# Design review: a minibinder against NTF2-related export protein

The target is NTF2-related export protein from Pterygota.

Target sequence: MEQERRTKVEQACRTAEEFIKHYYEGLDRRRNVMSRLYLDTATLLWNGNGIAGKEFIQKFFENLPSTDHIVSSIDSQPLTTGSTCHFPLTIVVSVSGFIAFCQEQPQAFQQQLLITAEGDKWKIVSDCFRFQEP

Starting binder sequence: RTVEVQDKSGREVREPWLVVEGGKLYLAWVVIDDDELSERQVELPLEEEMEVVLNGRRYRVRLELDENGRIVDPRIEPLN

Modelled complex:
């Protein structure tokens, strides 16, 4: 029982790490595929700007200047639901790091993602990005 | 003694890990297929030591079983 919980927590952490690597790689180098990472009804709150729907989220990213992300930390926590869990696994992921636009001076950021399994595929439910002031 | 696993997708295979669920042992890994991230798993036999080969990459799996047959201290490490 303790081993089962330990391995499930490790699984969530590994899933979150791989998802974050894939997320920023896509955003920095393959923005045209970003909608694939979101549920149809997903939401993005980007530094105070709210966008709903994966196609609108992708259009928002495509209109941003070119980015380079450097991840400093990834923290993740699986969420448990109710007494009996037949629901999809959901993970809260917190990211901190630096973002640079068009080779400009890097700026600190914080980002929180809620990701869930849709079948065997992991998708974003909600995405919140914020510049971190000095 | 040796468990061979081939991932049918054949695209990307990340370093695997072990999952214990319902008294069973699984090898788990992540693939990226068509820019989507998916999880895969396969059940492993309950043996205290085995070699696992995932798409040609070799790993040693070790575990202990307690007096009730429960899995204790499952570990996986690469052999390459």

All structures and changes in binding described here are predictions from a computational model, not measurements.

## 1. E21D and R40K

Against the target, E21D with R40K makes for a better predicted binder than the starting design. On binder strand 2, the shorter D21 keeps the salt bridge to target K8, stays near the like-charged target E4, and adds packing and a hydrogen bond with target H86. On strand 4, K40 pairs with target D120 just as arginine does. The H86 contact may explain the gain, though neither swap is tested alone. Both carry forward as the baseline, the best design so far.

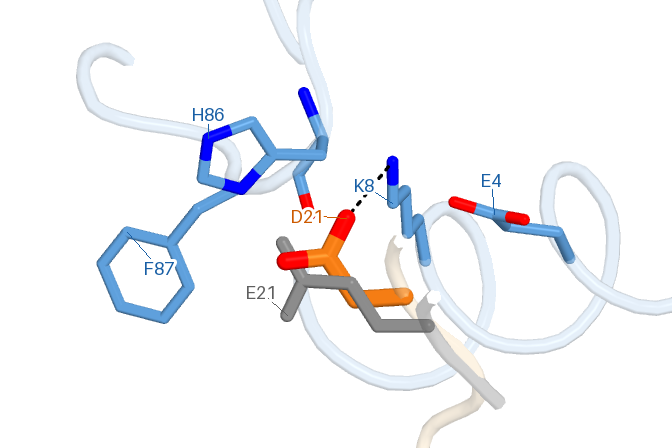
E21D beside target E4, K8, H86 and F87, with the old side chain gray, the new one orange and target residues blue. The close-ups each come from a single predicted structure, whose polar contacts are dashed; the discussion ignores those that don't recur across predictions.

## 2. W17F and V30H

The W17F, V30H candidate, set against the baseline, is predicted to be a stronger binder. On strand 2, F17 covers target Q11 and R14 as the larger tryptophan does. On strand 3, V30 has no lasting contact, whereas H30 reaches target R14 and T15 and hydrogen-bonds to the threonine. This longer, polar side chain plausibly supplies the gain, even as binder L37 and E39 lose side-chain contacts with target W122. Both swaps join the baseline.

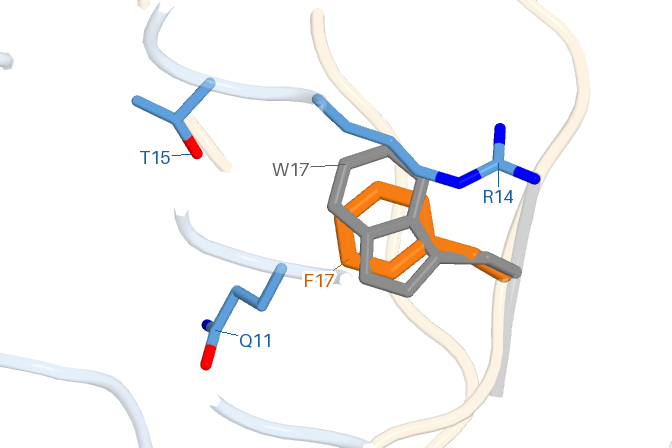
W17F with target Q11, R14 and T15.

## 3. D35L and I71E

Predicted binding under D35L and I71E is impaired. Binder loop residue D35 forms salt bridges with target R30 and R36 and a backbone hydrogen bond with target H22. Leucine gives these up and rests against target H22, E25 and V33. In another loop, I71 only grazes target Q3, and E71 finds no stable partner. Removing an acid beside the arginines is the likelier cost. Neither swap is kept.

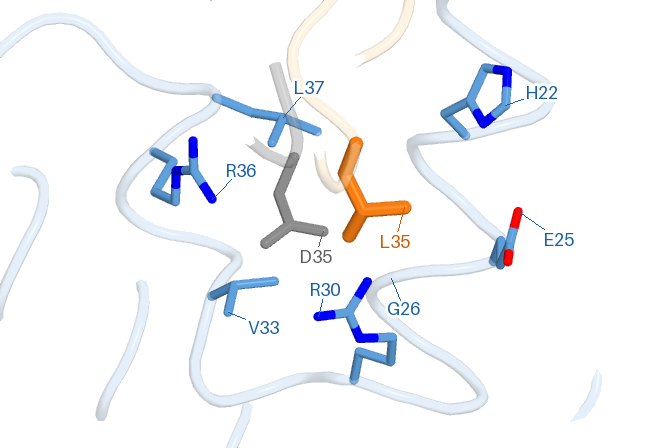
D35L among target H22, E25, R30, V33 and R36.

## 4. R14H and Y26T

In this binder, R14H with Y26T reduces predicted binding. The binder's loop R14 forms salt bridges with target E17 and E18, while histidine retains only packing against E18. On strand 3, T26 picks up a contact with target F87 that tyrosine lacks. Either the changed loop or the smaller strand residue could be responsible, and the pair does not separate them. The baseline stands.

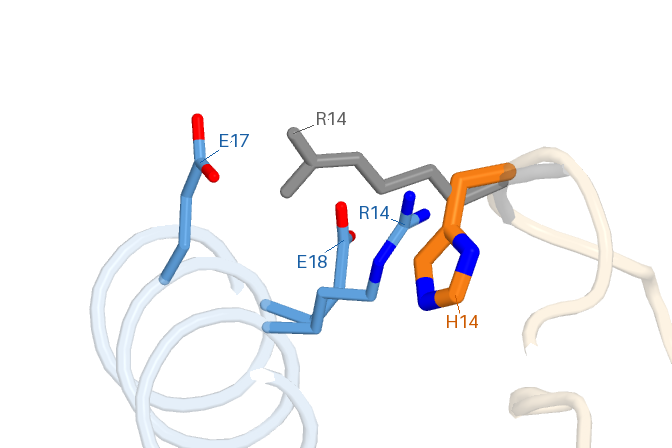
Binder swap R14H near target R14, E17 and E18.

## 5. L18E and Q41F

The L18E, Q41F form is predicted to perform on a par with the baseline. On strand 4, F41 turns glancing contact with target Q11 and F87 into closer packing. On strand 2, a leucine that skims target T7 becomes an acid near target E10. Better packing and charge repulsion may cancel, or both may matter little. Neither swap carries forward.

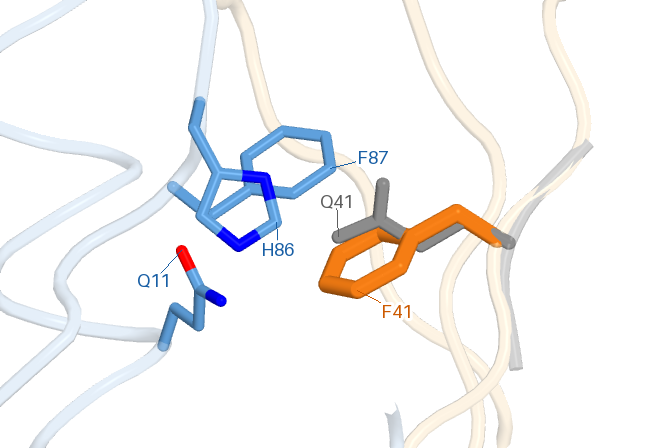
Q41F beside target Q11, H86 and F87.

## 6. D34Y and D73A

D34Y with D73A makes for an essentially unchanged binder in the model. Binder loop residue D34 has a salt bridge and a backbone hydrogen bond with target R36, which tyrosine hardly reaches. On strand 7, A73 keeps the backbone hydrogen bond to target Q3. The acid at 34 appears dispensable, perhaps because binder D35 also pairs with that arginine. The baseline is retained.

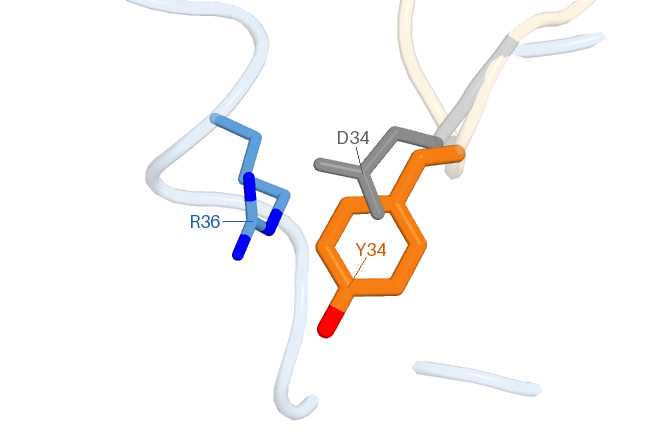
D34Y with target R36.

## 7. I32N and V72H

The I32N, V72H candidate is computed to be about equivalent to the baseline. On strand 3, asparagine lies against target H22 as isoleucine does, and on strand 7 both valine and histidine merely brush target Q3. Neither site seems to depend on a hydrophobic side chain. The swaps are set aside.

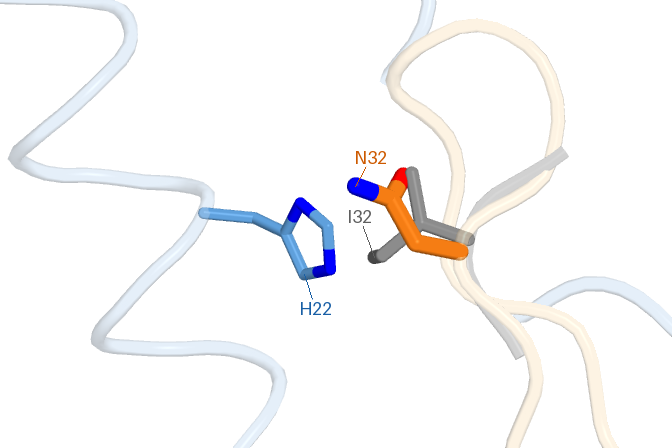
I32N next to target H22.

## 8. L18Y and G22N

Under L18Y and G22N, modelled binding is impaired. Binder Y18 sits more closely against target T7 than leucine, and loop residue N22 keeps glycine's backbone hydrogen bond with target E4. Elsewhere, binder D21 loses its packing with target H86, and binder D73 its hydrogen bond with target Q3. Glycine allows backbone angles that most residues resist, so replacing it may shift the loop, although the bulky tyrosine could also contribute. Both are dropped.

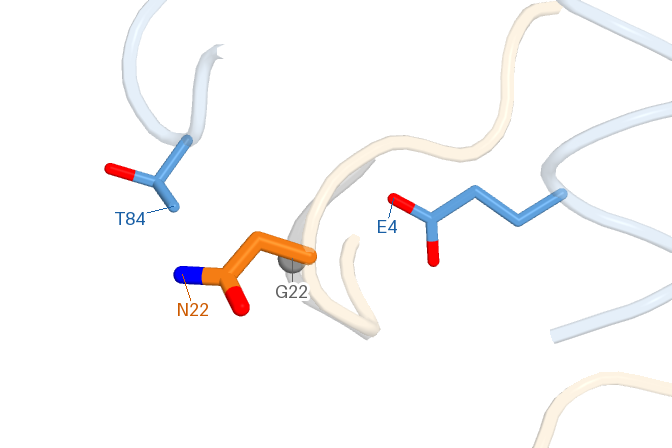
G22N near target E4 and T84.

## 9. Y26H and D73M

In this binder, Y26H with D73M does not appreciably alter predicted binding. Neither ring at binder position 26 holds a contact with the target, and M73 preserves the backbone hydrogen bond to target Q3. That bond survives with aspartate, alanine or methionine, suggesting that the side chain matters little. The baseline stays.

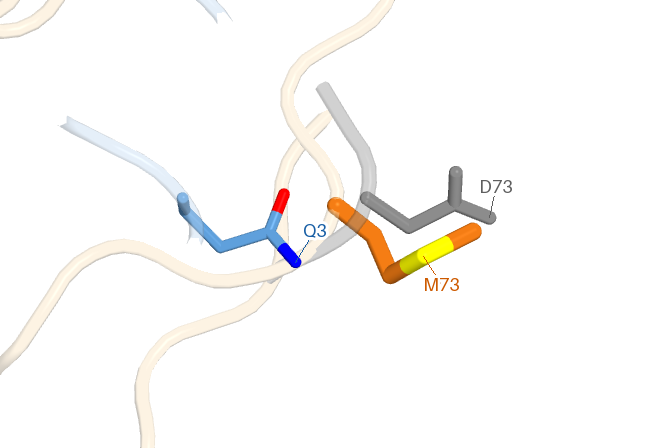
D73M with target Q3.

## 10. R14Q and F17L

The R14Q, F17L form is expected to bind about as well as the baseline. Binder Q14 gives up the salt bridges to target E17 and E18 but hydrogen-bonds to the latter. Binder L17 keeps the packing against target Q11 and R14 and extends it to E10, so an aromatic ring seems optional. Lost charge at binder position 14 is therefore unlikely to explain candidate 4 by itself. Neither swap is adopted.

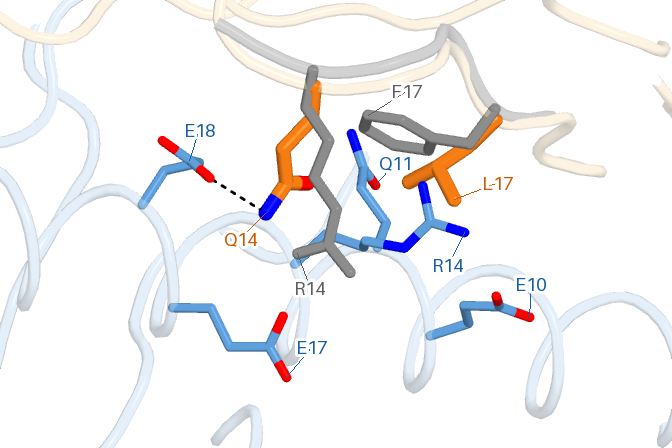
R14Q and F17L among target E10, Q11, R14, E17 and E18.

## 11. F17Y and E39F

Against the target, F17Y with E39F makes for much the same predicted binding. Binder Y17 retains phenylalanine's packing and adds a hydrogen bond to target Q11. On strand 4, F39 trades hydrogen bonds with target Q11 and T15 for packing against target F87 and W122, while the backbone pairing with target D120 persists. Aromatic contact may make up for the lost polar bonds. The baseline is unchanged.

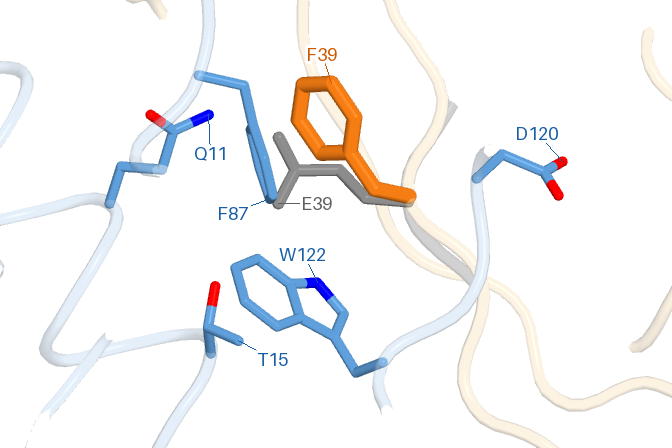
E39F with target Q11, T15, F87, D120 and W122.

## 12. L18V and K40T

The L18V, K40T candidate, set against the baseline, is an equivalent binder by prediction. Binder V18, like leucine, scarcely meets target T7. T40 removes the salt bridge with target D120 at no evident cost, which suggests that this charge pair contributes little, as is common where water competes for the charges. Neither swap is kept.

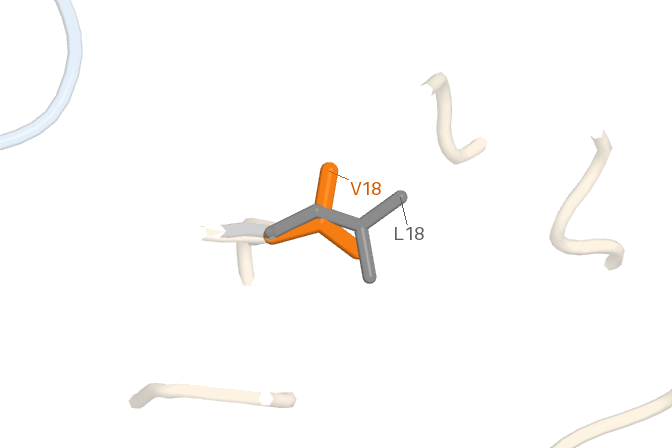
L18V, with no target residue close enough to be drawn.

## 13. G23L and Q41M

Predicted binding under G23L and Q41M is severely impaired. In the baseline, loop residue G23 makes a backbone hydrogen bond with target E4, and Q41 lightly meets target Q11 and F87. The candidate cannot be placed reliably on the target, so there are no new contacts to interpret. Since position 41 accepts phenylalanine in candidate 5, suspicion falls on leucine distorting the glycine loop. Both swaps are discarded.

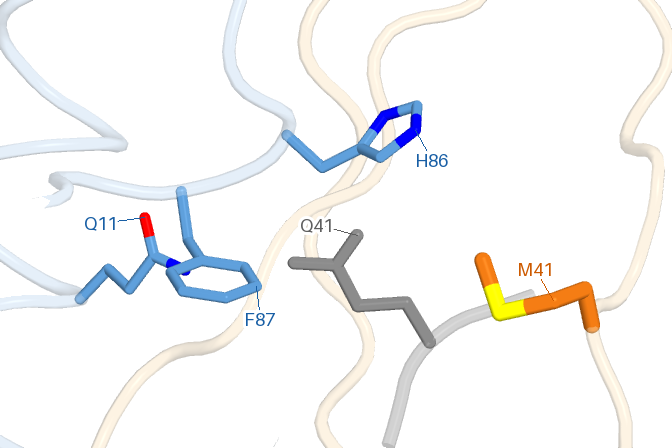
Q41M, laid onto the baseline's pose, near target Q11, H86 and F87.

## 14. F17E and D35T

In this binder, F17E with D35T reduces computed binding. Binder E17 gains a salt bridge with target R14 but stops packing against target Q11. Binder T35 keeps the backbone hydrogen bond with target H22 and touches target V33 and R36, yet cannot form salt bridges with target R30 and R36. As in candidate 3, losing that acid is a plausible cause, though reduced packing at 17 may share the blame. The baseline stands.

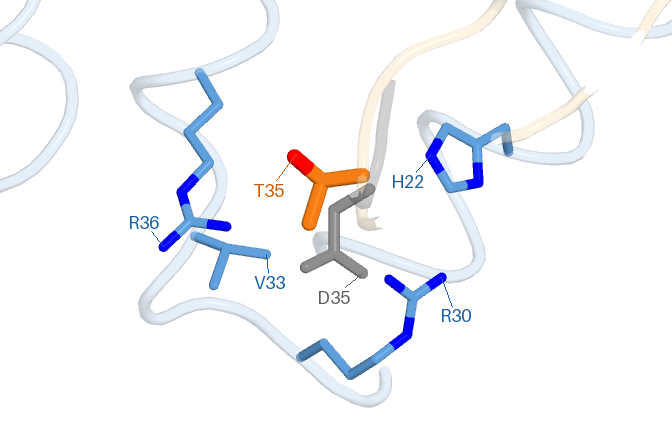
D35T among target H22, R30, V33 and R36.

## 15. V19S and L37I

The V19S, L37I form is predicted to perform far worse than the baseline. On strand 2, valine's packing against target Q11 gives way to faint serine contacts with target T7, Q11 and H86. On strand 4, I37 keeps the backbone pairing with target W122 and contact with target F19, but shifts from target E18 to H22. Weaker hydrophobic packing at 19, a poor fit of isoleucine's branching at 37, or both could explain the drop. Neither swap carries forward.

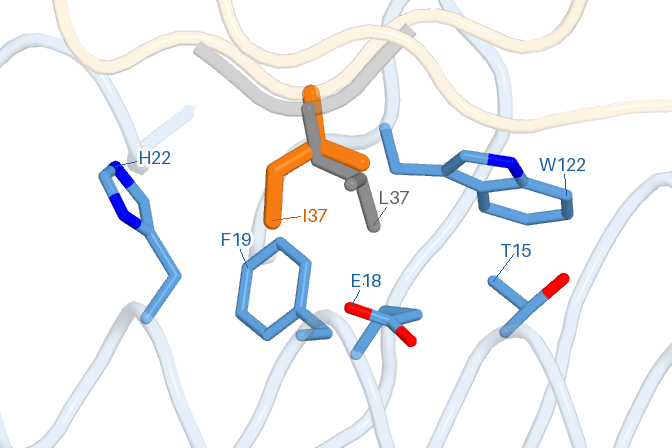
L37I with target T15, E18, F19, H22 and W122.

## 16. R14S and V19F

R14S with V19F makes for a binder of about unchanged predicted strength. Binder S14 still touches target E18 without arginine's salt bridges, again suggesting that this charge is optional. Binder F19 leans on target T7 instead of Q11. Unlike serine, it preserves real packing, which may be what this position needs. The baseline is retained.

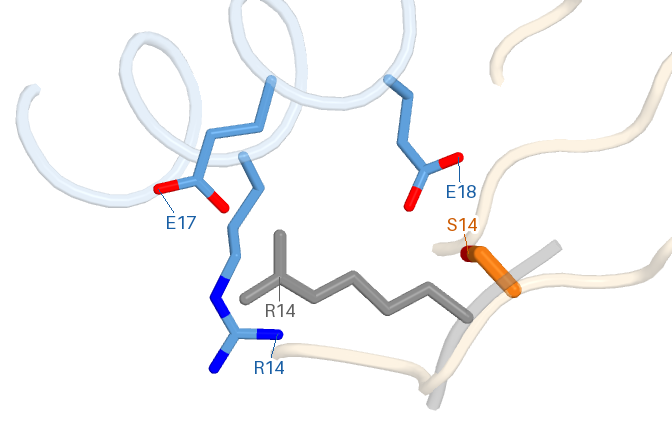
Binder swap R14S near target R14, E17 and E18.

## 17. G22H and L37D

The G22H, L37D candidate is modelled as a far weaker binder than the baseline. The backbone hydrogen bonds survive, from binder H22 to target E4 and from binder D37 to target W122. However, aspartate loses leucine's packing against target E18 and F19 and brings a negative charge to an acidic and aromatic patch. That mismatch is a likely cause, though the loss of the loop glycine may add to it. Both are dropped.

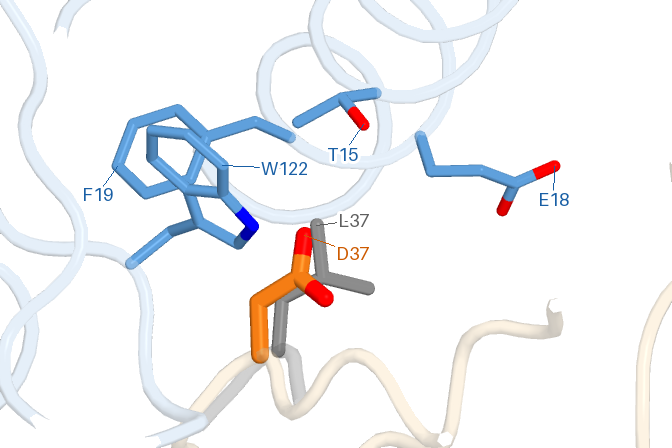
L37D with target T15, E18, F19 and W122.

## 18. K40R and P74V

Predicted binding under K40R and P74V is improved. R40 restores the starting residue and keeps the salt bridge with target D120, despite lying near the like-charged target K121. On strand 7, proline only skims target Q3 and T7, whereas V74 settles against Q3. Binder L37 and E39 also regain side-chain contacts with target W122. Valine generally suits a strand better than proline and may drive the gain, but its effect is not isolated. Both swaps are kept.

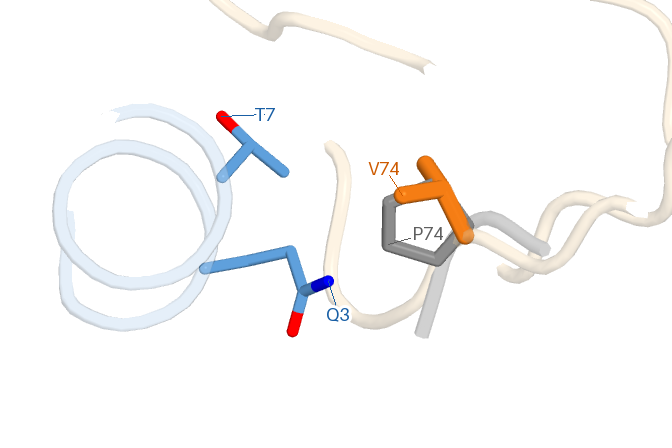
P74V beside target Q3 and T7.

## The resulting design

Candidate 18 is the best overall and is predicted to bind far better than the start. Its net swaps are W17F, E21D, V30H and P74V.

Final binder sequence: RTVEVQDKSGREVREPFLVVDGGKLYLAWHVIDDDELSERQVELPLEEEMEVVLNGRRYRVRLELDENGRIVDVRIEPLN

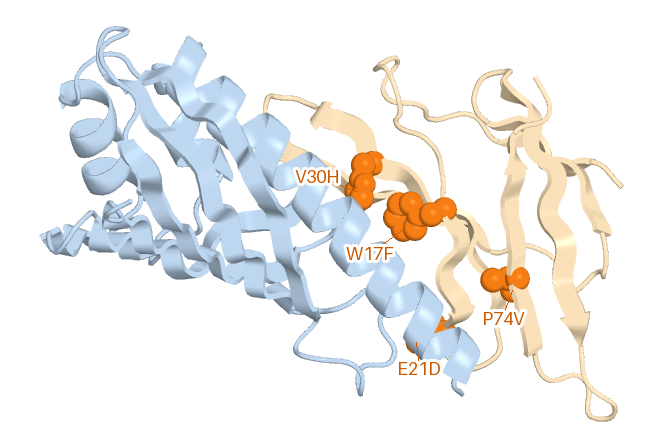
The final complex, with the target pale blue, the binder pale orange and side chains that differ from the start as orange spheres.

## What the predictions favor

The predictions favor a binder whose strand 4 pairs backbone to backbone with target W122 and D120, through positions 37 and 39, while strands 2 and 3 lie along the target's helical surface. Because every candidate combines swaps, preferences at single positions remain inferences.

The favored binder residues are leucine at 37 against target E18 and F19, an acid at 35 near target R30 and R36, and glycines at 22 and 23 beside target E4. Positions 17 and 19 suit hydrophobic or aromatic side chains that pack around target T7, Q11 and R14. The predicted gains accompany a short acid at 21 by target K8, histidine at 30 reaching target T15, and valine at 74 against target Q3.

Binder positions 32, 34, 39, 40, 72 and 73 appear more permissive, and 14 accepts glutamine or serine, so a salt bridge alone does not mark a residue as essential. The predictions argue against replacing the loop glycines, neutralizing D35, putting an acid at 17 or serine at 19, and exchanging L37, even for isoleucine.